Substitutions in a nanobody against bacterial dephospho-CoA kinase

Target, dephospho-CoA kinase: MITIGITGIIGSGKTTACAALKARGIPVIDLDALAKETLTLAEVHEEIQREFGSGLVADGMIVVEKLKDIVFTDREKLRRLESITHPRVRDELWRQVDEFARAGERAVIIDGPLLFETGLYAKLDRTVVVTADMDMVRERLKARGMDPDDIEKRISNQIPLKEKEEAADYVLFNNGTREDLDRNIEALLERINEWEVRTRCTSTT

Starting nanobody: QVQLQESGGGLVQAGGSLRLSCAASGSNIKNGAVTWYRQAPGKQREWVATMFGARITRYASSVEGRFTLSRDNAKNTVYLQMNSLKPEDTAVYYCNLGDFFDDYWGQGTQVTVSS

The two are predicted to dock like this:
Amino acid sequence: MITIGITGIIGSGKTTACAALKARGIPVIDLDALAKETLTLAEVHEEIQREFGSGLVADGMIVVEKLKDIVFTDREKLRRLESITHPRVRDELWRQVDEFARAGERAVIIDGPLLFETGLYAKLDRTVVVTADMDMVRERLKARGMDPDDIEKRISNQIPLKEKEEAADYVLFNNGTREDLDRNIEALLERINEWEVRTRCTSTT
Amino acid sequence: QVQLQESGGGLVQAGGSLRLSCAASGSNIKNGAVTWYRQAPGKQREWVATMFGARITRYASSVEGRFTLSRDNAKNTVYLQMNSLKPEDTAVYYCNLGDFFDDYWGQGTQVTVSS
């Protein structure tokens, strides 16, 4: 089984692309969903309260606004929070990858917004960047009600999309109609099959 | 515990050179992405350069040809060689390490280029 990371900036159409791949039978692991699930664990609640104080859990749930206030102004406290959550997200990611491999899946998609910035790309067999023209990305984000200054700030705090495209194994363009995207998804599926066949033929196990 | 320590900043005249270092402990730099950012007062943080694993290095157009990334895996350190420095290069320079699901930031090192 091969592992394929899919990434792209907000407004590139990554979510639509992942949904299309899932509809064609490729399992998708959503890293943002795993992170949210980690915050529901009782042992995580206990560790967070031990680290940051009582009153951060109410009715069996994290009081998100209080936790955000604590870590927003203190990079060291944010790091301590991440030291609680990230190992569990990582362990759950690899547990799910292993489950799909045992189930006989030929490929799995790992959907993450910061695939390159976090270095996760280096642990995966292949990387795909979902891209669109930056003018189109900006128009899509404006249409969603995002402030132009917030859009530019998000872009400035990440590795530029163009540079991720140069580093990726495949670039999935999302500049056209839904029909154009469907054709590009079919081309990507053919490439995924080629990658899987090559990995299976070179595997010693 | 992963820690990043930037060093090598300082005051230099325009046209001069500096070499920044980013030393990592608790993680191995060869397995991830190493990125330099910079931030001038009152400006947004700006991407400068990224080393993607061992082979691919990318640079911002404003620094291409003047700045060079390198690494020493034995010292677990990344270097940013900055040549032909301009007053516009004045900023706090931050090292960022992506390592196996996490990213880490250094505290930054000040670079000041006088005219």
């Amino acid at each position: 089984m091969i592992t394929i990371g899919i990434t792209g900036i907000i407004g590139s159409g990554k979510t639509t692309a992942c949904a299309a791949l899932k509809a064609r039978g490729i399992p998708v692991i959503d890293l943002d969903a795993l992170a949210k699930e980690t915050l529901t664990l009782a042992e995580v609640h206990e560790e967070i309260q031990r680290e940051f104080g009582s009153g951060l859990v109410a009715d069996g749930m994290i009081v998100v606004e209080k936790l955000k206030d604590i870590v927003f102004t203190d990079r060291e406290k944010l790091r301590r929070l991440e030291s609680i959550t990230h190992p569990r997200v990582r362990d759950e990611l690899w547990r799910q990858v292993d489950e799909f491999a045992r189930a006989g899946e030929r490929a799995v998609i790992i959907d993450g917004p910061l695939l390159f910035e976090t270095g996760l790309y280096a642990k995966l067999d292949r990387t795909v960047v979902v891209t669109a023209d930056m003018d189109m990305v900006r128009e899509r984000l404006k249409a969603r009600g995002m402030d132009p200054d917030d859009i530019e700030k998000r872009i400035s705090n990440q590795i530029p999309l163009k540079e991720k495209e140069e580093a990726a194994d495949y670039v999935l363009f999302n500049n056209g109609t839904r029909e154009d995207l469907d054709r590009n998804i079919e081309a990507l599926l053919e490439r995924i099959n080629e990658w899987e066949v090559r990995t299976r033929c070179t595997s010693t196990t | 515990q992963v820690q990043l320590q930037e060093s090598g900043g300082g005051l230099v005249q325009a046209g001069g050179s500096l070499r920044l270092s980013c030393a990592a402990s608790g993680s191995n730099i060869k397995n991830g992405a190493v990125t330099w950012y910079r931030q001038a007062p009152g400006k947004q943080r700006e991407w400068v350069a990224t080393m993607f694993g061992a082979r691919i290095t990318r640079y911002a157009s404003s620094v291409e040809g003047r700045f060079t990334l390198s690494r020493d895996n034995a010292k677990n350190t990344v270097y940013l060689q900055m040549n032909s420095l301009k007053p516009e290069d004045t900023a706090v320079y931050y090292c960022n390490l992506g390592d196996f699901f996490d990213d880490y930031w250094g505290q930054g090192t000040q670079v000041t280029v006088s005219s």

Numbering runs sequentially along each chain, not by an antibody scheme. The binder's CDR3 loop lies along target Thr118 and the helix carrying His86. Its CDR2 loop and framework cover a neighbouring target surface that includes Phe116, Tyr121, Ile159 and Glu163.

All structures and effects on binding described here are computed predictions, not laboratory measurements. Each mutant is made from, and compared with, the template, meaning the best design so far.

Mutant 1. Binder Asp103, in CDR3, only grazes target Glu117 and Thr118. Does the binder attach better after D103E? Prediction: Yes, far better, and this becomes the template. Glu103 also brushes target Arg79, Leu114 and Asn157. In the binder's framework, Tyr37 gains contacts with target Asn157 and Gln158 and a hydrogen bond to the Ile159 backbone, while Gln44 leaves target Lys153. The longer side chain may help by letting the binder settle differently.

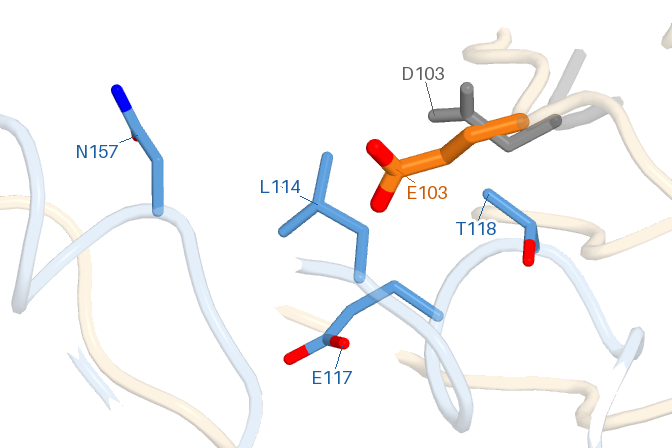
D103E beside target Leu114, Glu117, Thr118 and Asn157, with the old side chain gray, the new one orange and target residues blue. Dashes in these pictures mark polar contacts in a single prediction; the discussion ignores those that don't recur across predictions.

Mutant 2. Binder Gly53, in CDR2, hydrogen-bonds through its backbone to target Tyr121. Does G53F strengthen or weaken the complex? Prediction: It weakens it greatly. The ring rests against target Phe116, Tyr121 and Ile159, but the binder sits differently, suggesting that the original arrangement has no room for it.

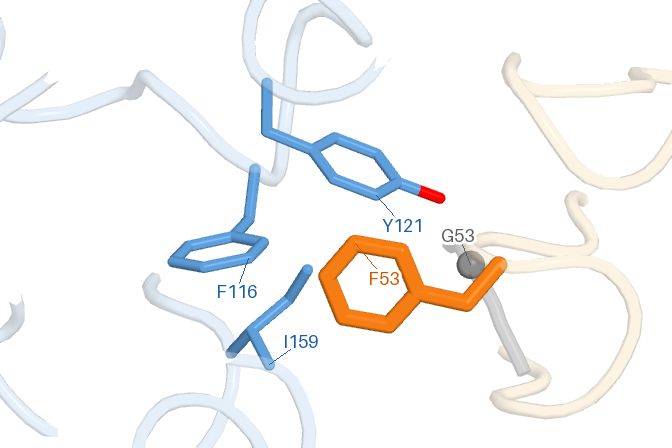
G53F near target Phe116, Tyr121 and Ile159, with the old binder laid onto the new pose.

Mutant 3. Binder Asp102 hydrogen-bonds to target His86 and forms a salt bridge with Arg79, close to the negatively charged Glu82. Is D102T an affinity-maturing substitution? Prediction: Yes, affinity improves, and the substitution is kept. Threonine retains the His86 bond, and binder Glu103 now packs against target Thr118. Relief from Glu82's repulsion may outweigh the lost salt bridge.

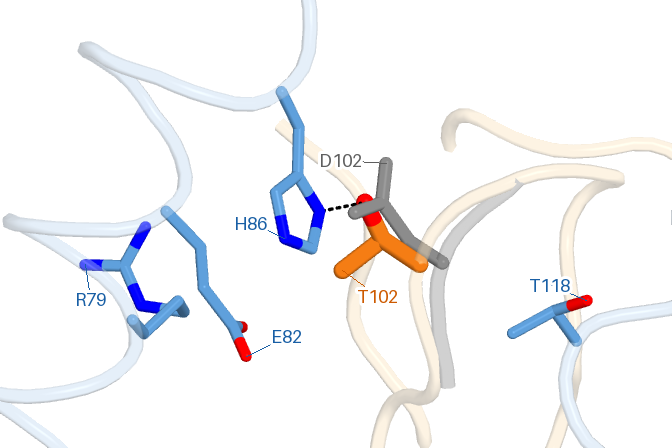
D102T with target Arg79, Glu82, His86 and Thr118.

Mutant 4. Binder Thr50, in CDR2, rests on target Ile159. Does T50M make the binder stickier? Prediction: No, much less sticky. Methionine still meets Ile159, but binder Phe52 loses target Ala167, and binder Gly53 loses its bond to target Tyr121. The extra bulk probably displaces CDR2.

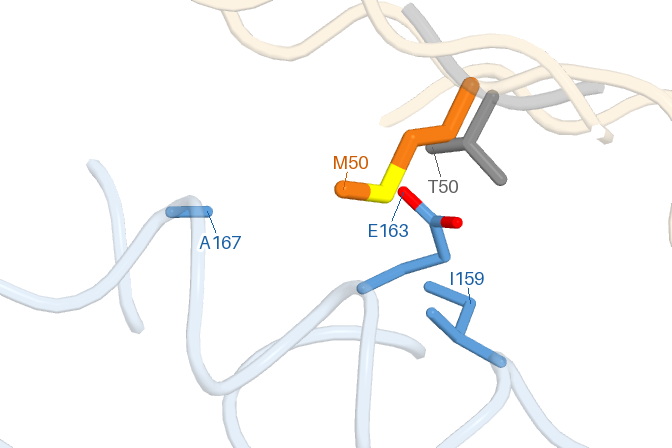
T50M with target Ile159, Glu163 and Ala167.

Mutant 5. Binder Ala33, in CDR1, lightly touches target Phe116, Glu117, Gly119 and Tyr121. Does A33L improve attachment? Prediction: No, the binder attaches far less well. Leucine presses on target Phe116, Tyr121 and Ile159, while binder Phe52 loses the latter two and binder Gly53 loses its hydrogen bond. Leucine seems to compete with CDR2 for space.

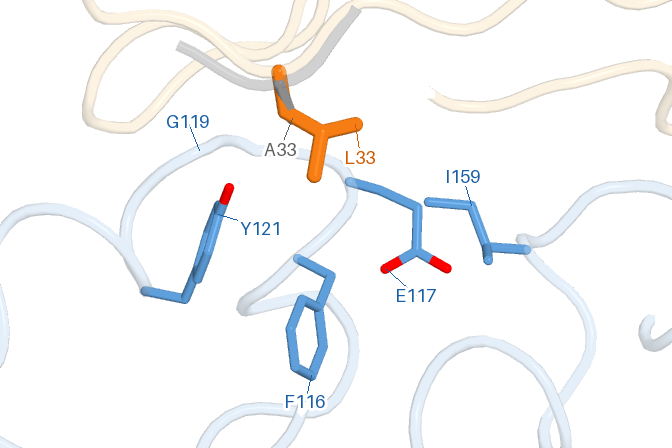
A33L with target Phe116, Tyr121 and Ile159.

Mutant 6. Binder Phe52 lies against target Phe116, Tyr121, Ile159 and Ala167. Is the complex stronger or weaker with F52E? Prediction: Much weaker. The binder can no longer be placed reliably, plausibly because a charged group replaces a ring on a largely nonpolar patch.

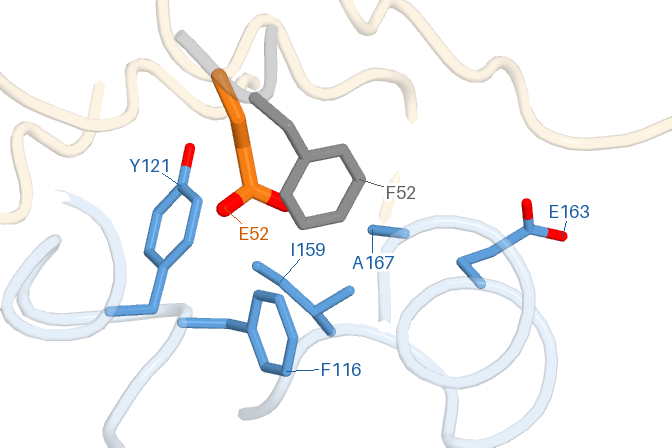
F52E laid onto the template's pose, with target Phe116, Tyr121, Ile159 and Ala167.

Mutant 7. Binder Ala33 borders that same patch, just reaching target Phe116 and Tyr121. Would A33R mature affinity? Prediction: No, it erodes affinity severely. No dependable arrangement emerges. Since leucine also fares badly here, size is a likelier problem than charge alone.

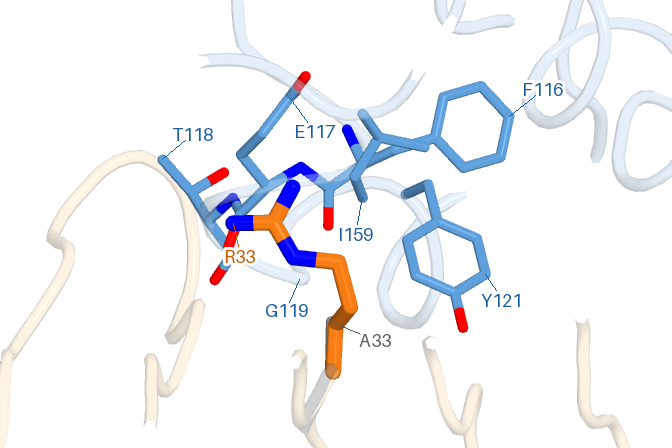
A33R laid onto the template's pose, with target Phe116, Glu117, Tyr121 and Ile159.

Mutant 8. G53P alters the binder glycine whose backbone bonds to target Tyr121. Is this mutant stickier? Prediction: No, far less sticky. Its position on the target is uncertain. Proline restricts the backbone and lacks an amide hydrogen; taken with G53F, this suggests a need for a small, flexible residue.

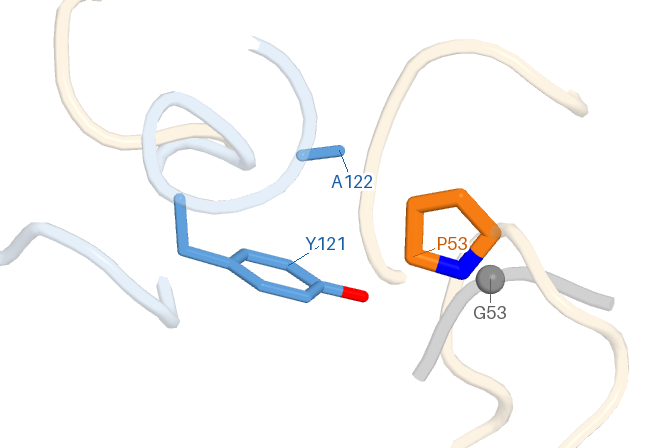
G53P laid onto the template's pose, with target Tyr121 and Ala122.

Mutant 9. Binder Phe100 touches target Lys123 and bonds backbone to backbone with Thr118. Does the binder hold on better after F100L? Prediction: No, about as before, so the template stays. Leucine keeps both contacts and adds a backbone bond to Thr118. Binder Phe101 gains contacts with target His86 and Leu93, while binder Glu103 loses its packing against Thr118. The ring at position 100 appears dispensable.

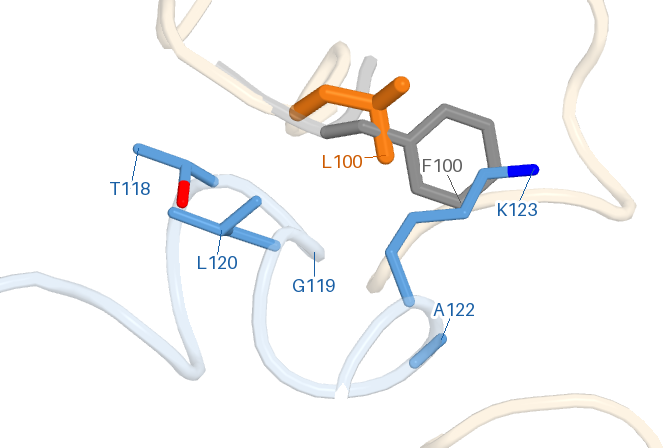
F100L with target Thr118, Leu120 and Lys123.

Mutant 10. Binder Thr35, in CDR1, skims target Ile159. Does T35M strengthen or weaken the complex? Prediction: It weakens it sharply. With no trustworthy placement, there are no new contacts to explain why, though methionine may be too long.

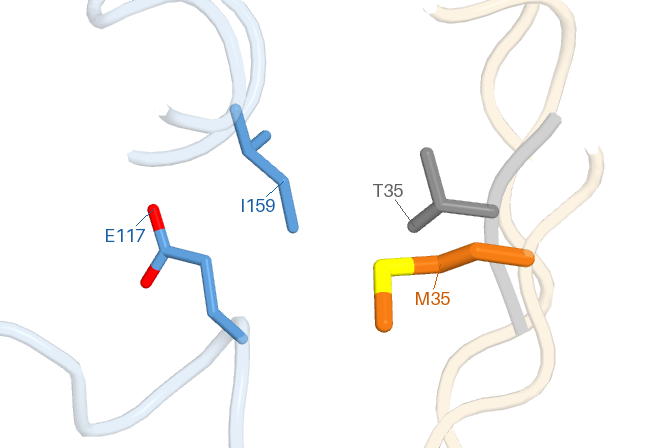
T35M with target Glu117 and Ile159.

Mutant 11. T50I puts a nonpolar branched side chain where binder Thr50 meets target Ile159. Does affinity mature? Prediction: No, it falls steeply. The binder finds no clear seat. Both isoleucine and methionine add bulk and remove a hydroxyl, and either feature could be responsible.

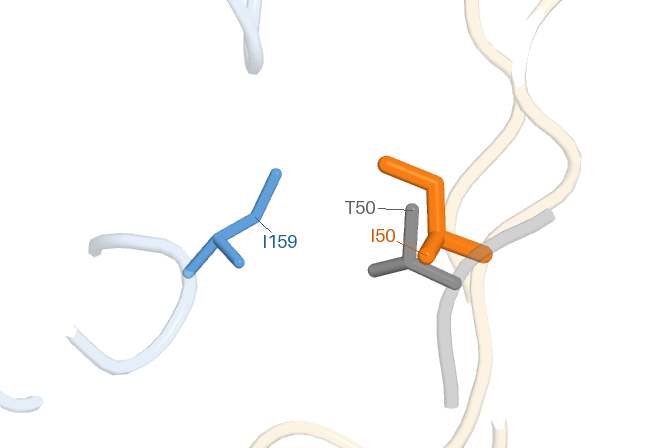
T50I with target Ile159.

Mutant 12. Binder Gly98 grazes target Glu117, Thr118 and Gly119, while binder Phe100 contacts Thr118 and Lys123. Do G98L and F100M together make the binder stickier? Prediction: No, much less sticky. No convincing complex forms. Crowding at position 98 is plausible, since position 100 tolerates leucine, but neither substitution is tested alone.

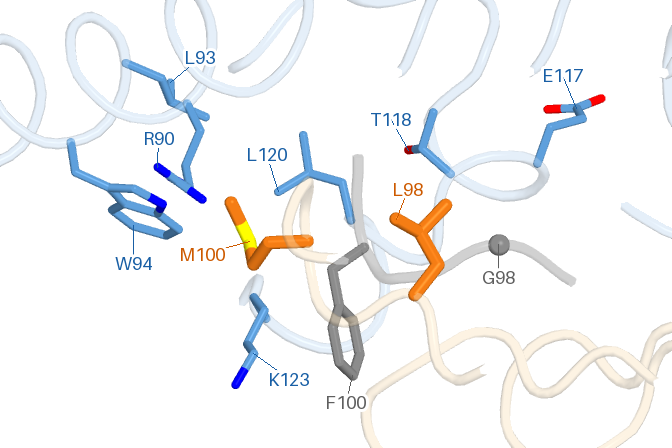
G98L and F100M with target Arg90, Leu93, Trp94, Glu117, Thr118 and Lys123.

Mutant 13. Binder Thr102 hydrogen-bonds to target His86, and binder Glu103 leans on target Glu117 and Thr118. Is attachment better with T102Y and E103D? Prediction: No, far worse. Tyr102 touches His86 without that bond, and Asp103 keeps only Glu117. Binder Phe101 trades target His86 and Val89 for Leu93. New hydrogen bonds from binder Phe100 and Tyr104 apparently cannot compensate, and either substitution could be at fault.

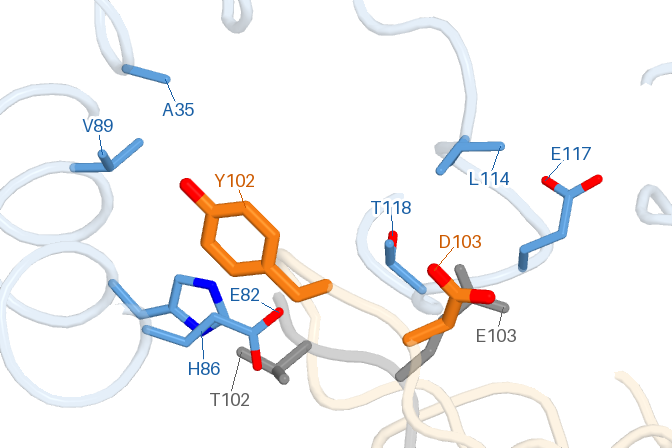
T102Y and E103D with target His86, Val89, Glu117 and Thr118.

Mutant 14. Binder Phe101 nestles among target His86, Val89, Arg90 and Leu120, its backbone bonded to that of Thr118. Does F101I strengthen or weaken the complex? Prediction: It weakens it. Isoleucine keeps only His86 and Val89, and neighbouring CDR3 contacts shift. The broad ring probably fills this space better.

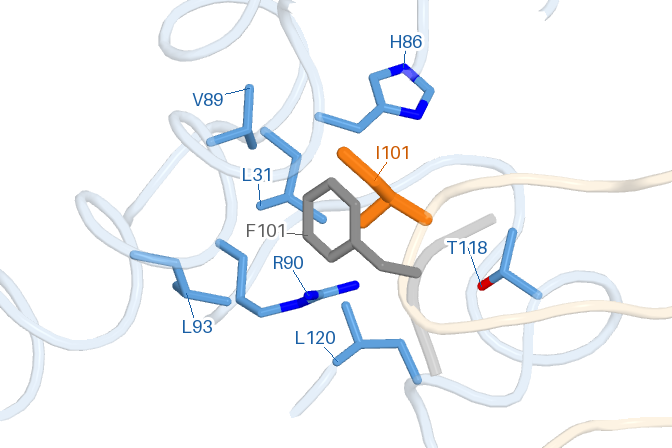
F101I with target His86, Val89, Arg90, Thr118 and Leu120.

Mutant 15. Binder Arg58 forms a salt bridge with target Glu163 and touches Glu166, while binder Thr102 bonds to target His86. Are R58I and T102S an affinity-maturing pair? Prediction: No, they erode affinity badly. The binding geometry is unresolved. Losing a positive charge beside two glutamates could explain this, though serine may contribute.

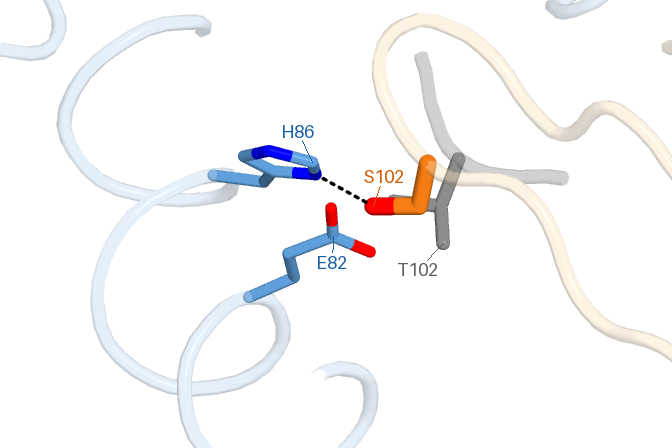
T102S with target Glu82 and His86.

Mutant 16. Binder Ile56, in CDR2, scarcely reaches target Ala167, and binder Phe100 contacts target Thr118 and Lys123. Do I56G and F100G make the binder stickier? Prediction: Yes, stickier, and both are kept. Gly56 makes no steady contact, while Gly100 retains the Thr118 backbone bond. Binder Arg55 now lies against target Tyr121 and bonds to the Ala167 backbone, and binder Phe52 takes over Gly53's bond to Tyr121. Added flexibility may let the loops settle, but neither glycine can be credited alone.

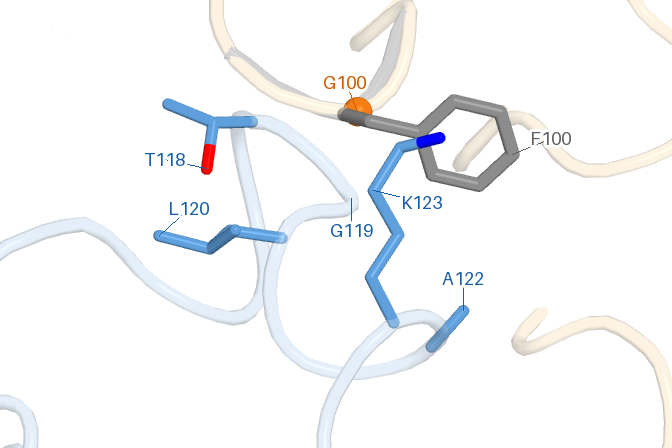
F100G with target Thr118, Leu120 and Lys123.

Mutant 16 is the best design overall. It carries I56G, F100G, D102T and D103E, and is predicted to bind far better than the starting nanobody.

Final nanobody: QVQLQESGGGLVQAGGSLRLSCAASGSNIKNGAVTWYRQAPGKQREWVATMFGARGTRYASSVEGRFTLSRDNAKNTVYLQMNSLKPEDTAVYYCNLGDGFTEYWGQGTQVTVSS

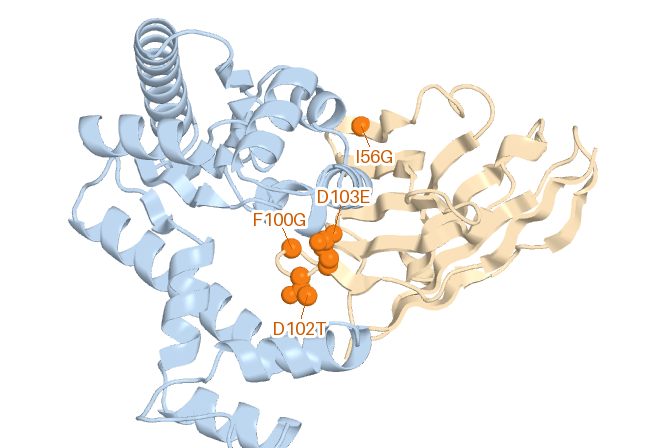
The final complex, with the target pale blue, the binder pale orange and side chains that differ from the start as orange spheres.

What does this target want from a binder? The predictions favor two aromatic anchors: binder Phe52 on the target patch around Phe116, Tyr121 and Ile159, and binder Phe101 against target His86, Val89 and Leu120. The backbone of binder residues 99 to 101 holds target Thr118, with no ring needed at position 100. Threonine is preferred to aspartate at binder position 102, and glutamate to aspartate at 103. Binder Tyr37 and Trp47 cover the target around Ile159, while binder Arg55 and Arg58 pair with target Asp169 and Glu163, respectively.

The predictions also favor keeping binder Ala33, Thr35, Thr50 and Gly53 small, and possibly Gly98 too. They argue against adding bulk at these positions, even nonpolar bulk facing a nonpolar surface, and against giving up either aromatic anchor.